Designing a nanobody against CutA

A tryptophan, set on a strand near tyrosines and acidic side chains, marks this site on CutA, the periplasmic divalent cation tolerance protein of Gammaproteobacteria. All structures and binding changes described here are computational predictions, not observations.

Target sequence: MTMPDSPTTARTDCLLVITTVDDRTLADDLAQELVEQRLAACVHILGAGRSVYRWQEEVEDAEEHTLLIKTSAPSYDSLQDWLAQRHPYETPELIALPITQGLPDYLDWIRQCTR

Starting nanobody: QVQLQESGGGLVQAGGSLRLSCAKSGRTDSINADGWFRQAPGKEREFVAAIRLKNDYTNYADSVKGRFTILRDKGMNTAYLQMNSLEPEDTAVYYCAAGNVQHLSTDRYDFWGQGTQVTVSS

Computed backbone of the complex, before any changes:
């Protein structure tokens, strides 16, 4: 009997972290600082885009900028704490997705940038 | 029910300073942000400054950055707007606001004061 359970749940120690803000200047400043503090290897800013969400029983919308943050698992707790203290929202979007596979040289670069 | 009362407005010469206060009373446990807005005659009400109560994050309109500071006193349920280097263009009725908001620069605050006049003369 074979138990091939690892390939479908493989993970690297690299993460894609997503957060959004409603100010382009703040997005730029956060991105710069995250890389300078070695909390992220790279931040890719998307936007502006439109978000639709529920708040206090109302459907609201806002123009937002999305930060796609590449980092390593050992840095995540520091990154989350750093961002949460500097985020303007009451309930910030701040989520991490595992990078299951990637170009080995790129993953190594992420690790080195966040040491 | 929350009531907001502004104070501290008045007449000041250009370059001067004023400090506005906004006292909150009533049931304030759902409020997560305090804000200041202003409206000059014939213009729309505009955002000035706001503070997120959970982490003291502050946001300012570009026109007031470096000159105005929003502050709060947790024990007194009071927000303040310190206004320095005032210019004639700052002349307006200033409103404090408070509410349960996701974004600080929104105009969807739940509670509003009646306003206090600030007049900056040349």
């Amino acid at each position: 009997m074979t138990m091939p359970d690892s390939p479908t749940t493989a993970r690297t120690d690299c993460l894609l972290v997503i957060t959004t803000v409603d100010d382009r200047t703040l997005a730029d400043d956060l991105a710069q600082e995250l890389v300078e503090q070695r909390l992220a290897a790279c931040v890719h800013i998307l936007g502006a885009g439109r978000s639709v969400y529920r708040w206090q029983e109302e459907v609201e919308d806002a123009e937002e900028h999305t930060l796609l943050i590449k980092t390593s698992a050992p840095s995540y707790d520091s990154l989350q704490d750093w961002l949460a203290q500097r985020h303007p929202y009451e309930t910030p979007e701040l989520i991490a997705l595992p990078i299951t596979q990637g170009l080995p040289d790129y993953l190594d670069w992420i690790r080195q940038c966040t040491r | 029910q929350v009531q907001l009362q502004e104070s501290g407005g008045g007449l000041v010469q250009a370059g001067g300073s004023l400090r506005l206060s906004c006292a909150k009373s009533g049931r304030t446990d759902s409020i997560n942000a305090d804000g200041w807005f202003r409206q000059a005659p014939g213009k729309e009400r505009e955002f000035v400054a706001a503070i997120r109560l959970k982490n003291d994050y502050t946001n300012y309109a570009d026109s007031v950055k470096g000159r105005f500071t929003i502050l709060r006193d947790k024990g007194m349920n009071t927000a303040y707007l310190q206004m320095n280097s005032l210019e004639p263009e700052d002349t307006a009725v200033y409103y404090c606001a408070a509410g349960n908001v996701q974004h600080l620069s929104t105009d969807r605050y739940d509670f509003w004061g009646q306003g206090t006049q600030v007049t900056v003369s040349s």

Numbering is sequential along each chain, not by an antibody scheme. Every substitution is made in the binder, on the parent sequence, meaning the best design so far.

1. Problem: What do R52K in CDR2 and V101I in CDR3 do? Solution: The modelled interaction gets much weaker. Binder R52 forms a salt bridge with target E90, lies against Y89 and hydrogen-bonds to the P88 backbone, whereas binder V101 only grazes the site. The mutant has no reliable pose, and neither substitution can be blamed alone.

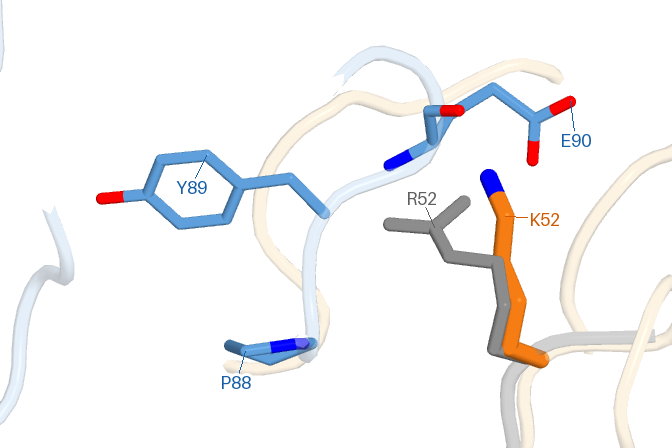
R52K overlaid on the parent pose near target P88, Y89 and E90, with the old side chain gray, the new orange and the target blue. Each close-up shows one of several predicted models, with close polar atoms joined by dashes; the text counts only contacts that most of the models share.

2. Problem: What if R52K comes with V101T? Solution: Predicted binding again weakens sharply, with no dependable pose. Polar threonine fares like hydrophobic isoleucine, casting suspicion on the shared lysine without isolating it.

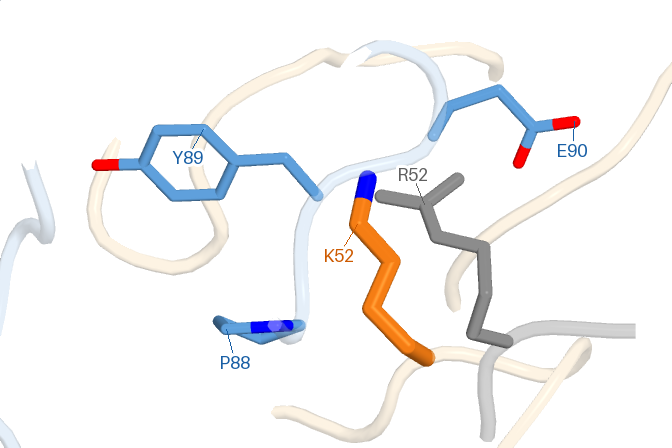
R52K beside target P88, Y89 and E90.

3. Problem: How do R52M and K54N, both in CDR2, fare? Solution: The computed interaction is far weaker. Binder R52 and K54 both touch target E90, the lysine also bonding to its backbone. Removing their charges beside an acid may hurt, but the mutant's placement is uncertain.

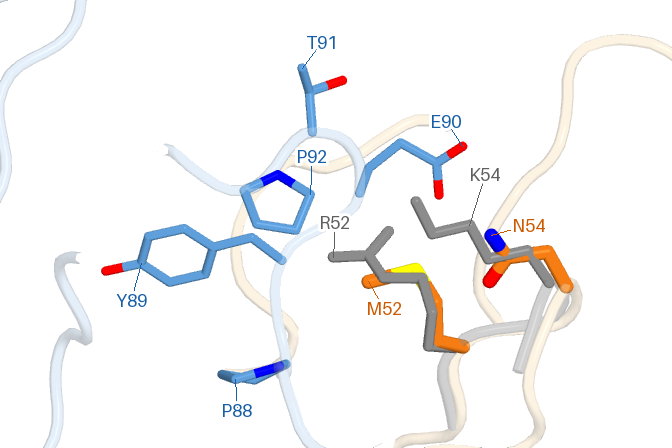
R52M and K54N overlaid on the parent pose, along target P88 to P92.

4. Problem: What follows from R52K with K54G? Solution: Modelled binding weakens greatly. Lysine keeps arginine's charge but not its hydrogen-bonding geometry, and glycine removes a side chain resting on target E90. No trustworthy pose shows which matters.

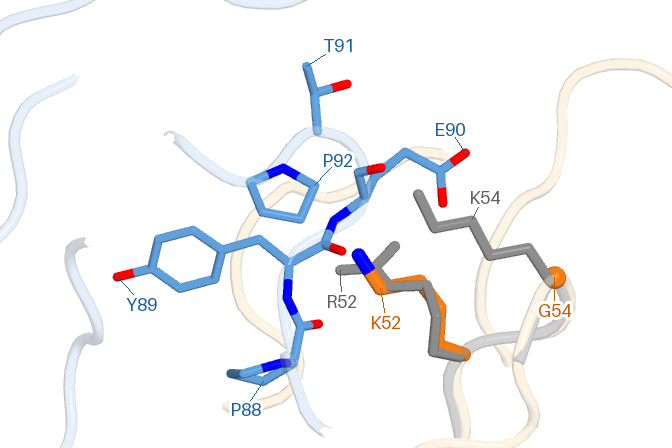
R52K and K54G overlaid on the parent pose, along target P88 to P92.

5. Problem: What about N55D in CDR2 with R108Y in CDR3? Solution: The modelled interaction gets weaker, and its geometry is unresolved. Binder N55 bonds to the backbone of target A84 and H87, while binder R108 pairs with target E60. Aspartate cannot donate hydrogen bonds as the amide does, and tyrosine cannot form the salt bridge, so either could contribute.

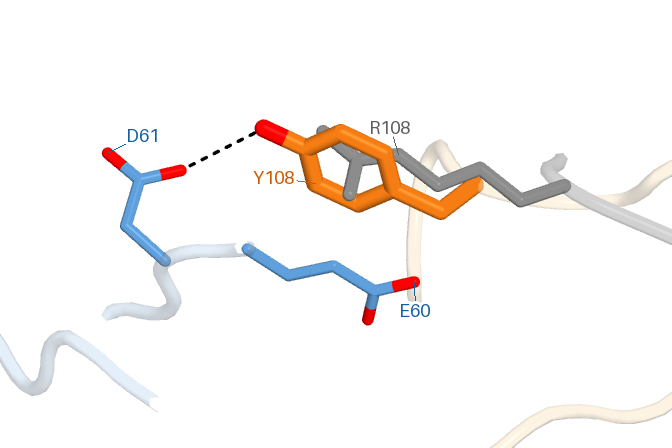
R108Y near target E60 and D61.

6. Problem: How does N55I combine with N100E in CDR3? Solution: Predicted binding is much weaker, with no settled pose. Isoleucine lacks the amide that reaches the target backbone. Binder N100 bonds to target W55 and Q56, and glutamate there may clash with the site's negative charge.

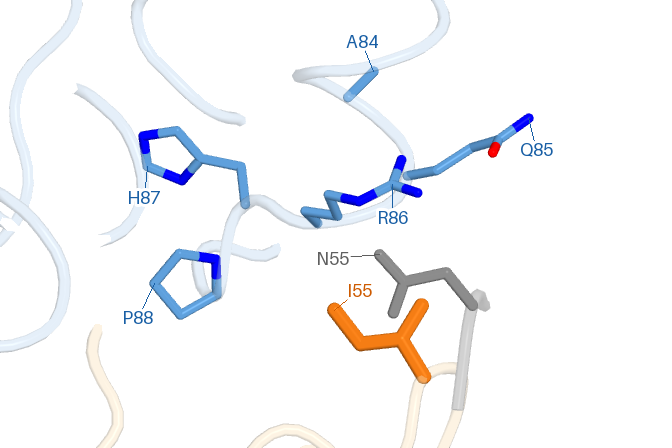
N55I beside target A84 to P88.

7. Problem: What happens with K54V and the CDR3 substitution Q102H? Solution: A far weaker interaction is predicted. Binder Q102 nestles among target Y53, W55 and Y89 and bonds to the backbone of E90 and T91. Both substitutions may disturb the hold around target E90, though the mutant cannot be placed reliably.

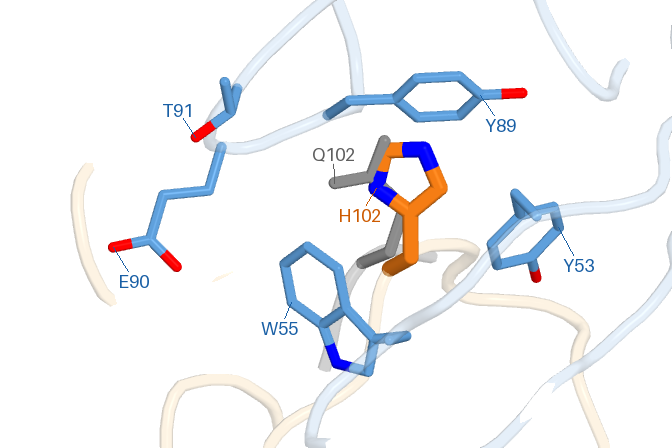
Q102H among target Y53, W55, Y89, E90 and T91.

8. Problem: What do L104I and D107G in CDR3 do? Solution: The modelled interaction gets stronger, and this mutant becomes the parent sequence. Binder position 104 only brushes target P88 before and after, and 107 has no lasting contact. Some contacts with target Q56, E60 and R86 even disappear, so the interface does not explain the gain.

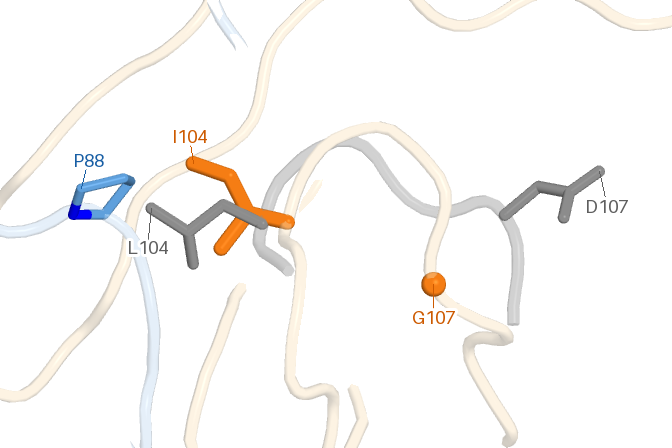
L104I and D107G, with target P88.

9. Problem: How do N100R and Q102R in CDR3 fare? Solution: Computed binding strengthens, and both carry forward. Binder R100 keeps the backbone bond to target W55. Binder R102 stays against the aromatic rings, trading backbone bonds for a salt bridge with target E64. Binder H103 gains a bond to target D22, while binder R52 loses its salt bridge. Added positive charge plausibly suits this acidic surface, but neither arginine earns separate credit.

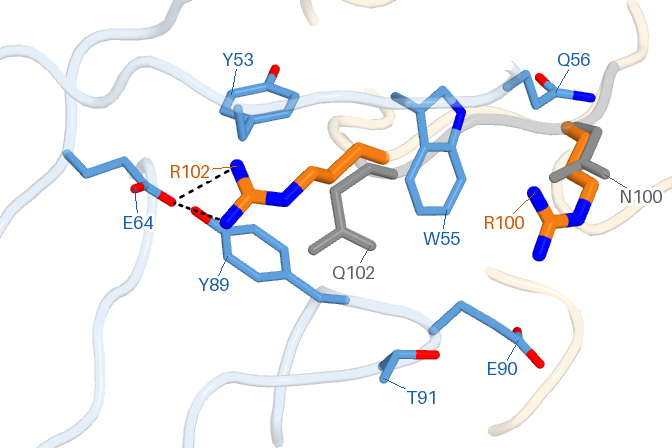
N100R and Q102R with target Y53, W55, Q56, E64 and Y89.

10. Problem: What results from N32E in CDR1 and Y57L in CDR2? Solution: The predicted interaction becomes much weaker, leaving no credible pose. Binder N32 lies near target E90, which might repel glutamate. Leucine may also cover target L26 and P88 less well than the tyrosine ring does.

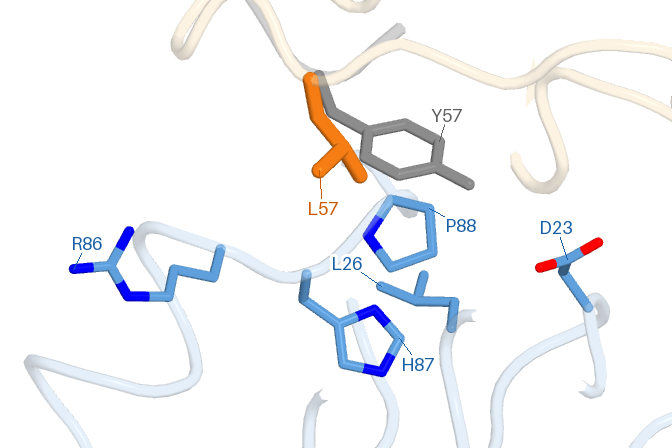
Y57L near target D23, L26 and P88.

11. Problem: What does S30D in CDR1 do alone? Solution: Modelled binding is essentially unchanged, so the parent sequence stays. Serine makes no persistent contact and aspartate only skims target Q56, suggesting a peripheral position.

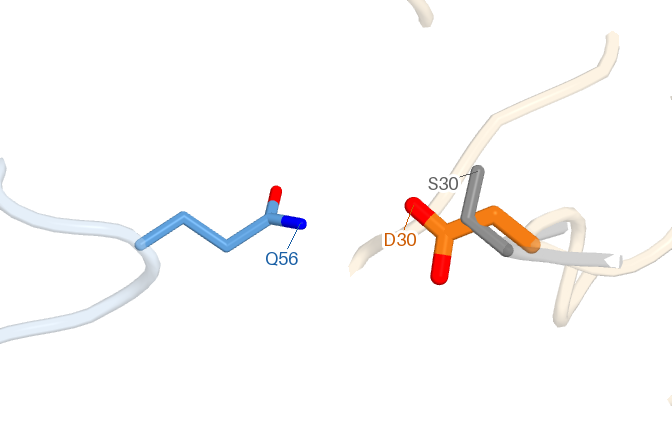
S30D near target Q56.

12. Problem: What does N55V do alone? Solution: It weakens the modelled interaction. Valine rests on target P88 but gives up hydrogen bonds to the Q85 and H87 backbone. Binder K54 also releases target E90, although binder N32 and R52 gain contacts. The amide appears to be worth more than the new packing.

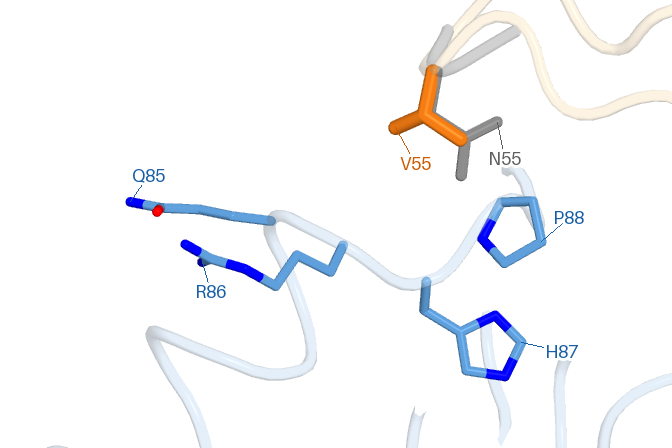
N55V near target Q85 to P88, with the parent binder overlaid on the mutant pose.

13. Problem: How does R52A with R102Y compare? Solution: Predicted binding holds about level, and neither is kept. Alanine gives up most contact with target P88 to E90, while binder K54 shifts to the backbone of target A84 and H87. Tyrosine retains the aromatic packing but exchanges the target E64 salt bridge for a T91 backbone bond. Gains and losses may cancel.

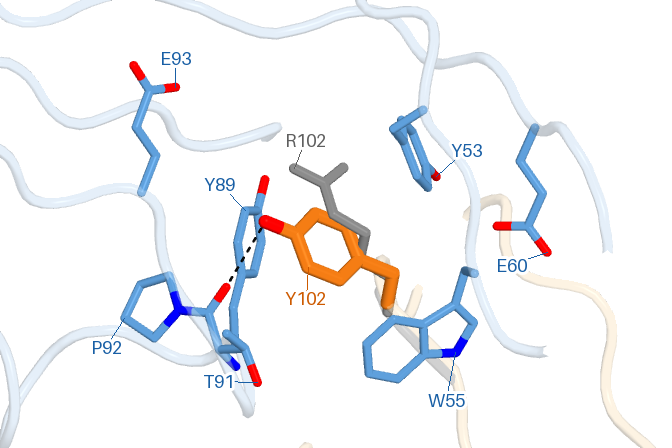
R102Y among target Y53, W55, Y89 and T91.

14. Problem: What is the effect of R52T alone? Solution: The modelled interaction gets stronger, giving a new parent sequence. Threonine scarcely reaches target P88, but binder K54 again moves from target E90 to the A84 and H87 backbone, and binder N32 bonds to target E90. With the salt bridge at 52 already gone in this background, a smaller residue may let its neighbours settle better.

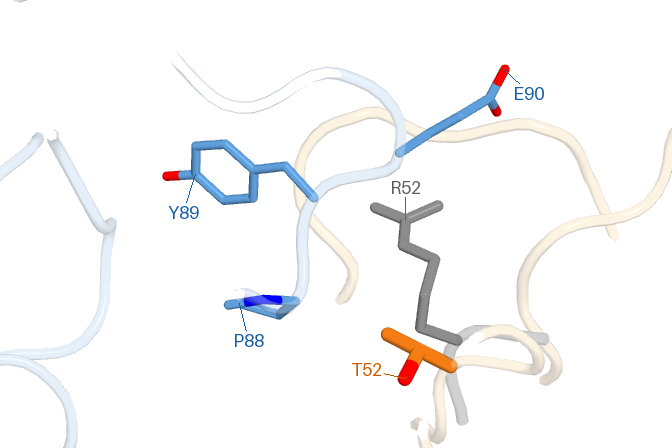
R52T beside target P88, Y89 and E90.

15. Problem: What do Y57I and R102G do together? Solution: Computed binding is far weaker, and the pose is doubtful. Isoleucine lacks the hydroxyl of binder Y57, which now bonds to target D23. Glycine removes the side chain spanning the target's aromatic rings and E64. Either loss could matter.

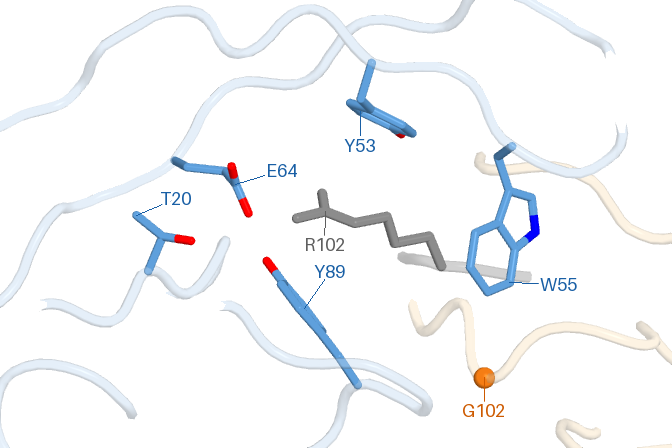
R102G overlaid on the parent pose, among target Y53, W55, E64 and Y89.

16. Problem: What if Y57I comes with H103K in CDR3? Solution: The modelled interaction weakens greatly. Isoleucine keeps target P88 but loses D23 and L26. Histidine's hydrogen bonds to target D22, Y53 and Y89 give way to a lysine bond to the E63 backbone, and binder K54 and N55 lose some backbone bonding. A flexible amine probably substitutes poorly for the ring, though Y57I may share the blame.

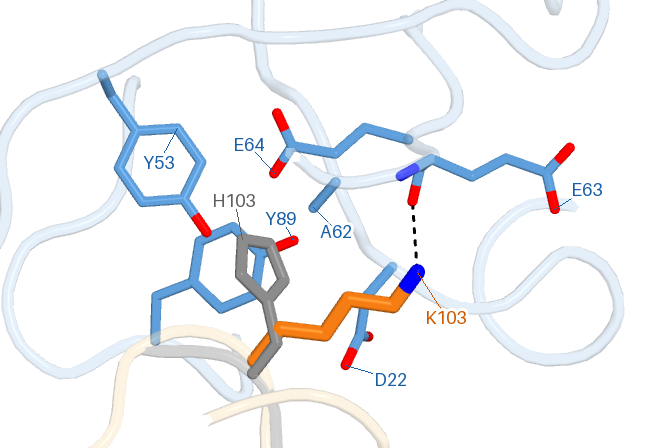
H103K among target D22, Y53, E63 and Y89.

17. Problem: How do R100Y and R102Y fare? Solution: A weaker interaction is predicted. Both tyrosines preserve the packing, and binder Y102 bonds to the target T91 backbone, but the salt bridges to target E90 and E64 vanish. Charge therefore seems to add something beyond bulk.

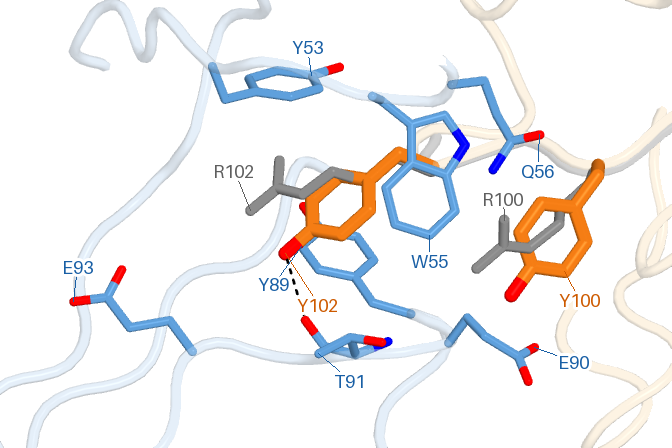
R100Y and R102Y with target Y53, W55, Q56, Y89 and E90.

The best design overall is mutant 14, which carries R52T, N100R, Q102R, L104I and D107G. Its modelled interaction is far stronger than that of the starting nanobody, and its interface is confidently predicted.

Final sequence: QVQLQESGGGLVQAGGSLRLSCAKSGRTDSINADGWFRQAPGKEREFVAAITLKNDYTNYADSVKGRFTILRDKGMNTAYLQMNSLEPEDTAVYYCAAGRVRHISTGRYDFWGQGTQVTVSS

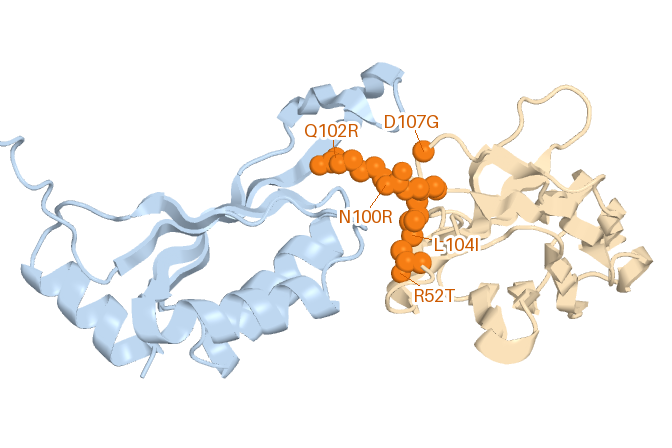
The final complex, with the target pale blue, the binder pale orange and side chains that differ from the start as orange spheres.

The predictions favor a CDR3 that covers target Y53, W55 and Y89 while pairing with nearby acids. Binder R100 reaches target E90, binder R102 reaches target E64, and binder H103 hydrogen-bonds to target D22 and both tyrosines. In CDR2, they favor the donors K54 and N55 facing the target backbone from A84 to Y89, and the ring of binder Y57 against target L26 and P88. Once the CDR3 substitutions are present, threonine is preferred to arginine at binder position 52. The models disfavor losing the amide at 55 and, on the evidence of paired substitutions only, placing acids at 32 or 100, removing the rings at 57 or 103, or stripping the positive charges from both 100 and 102.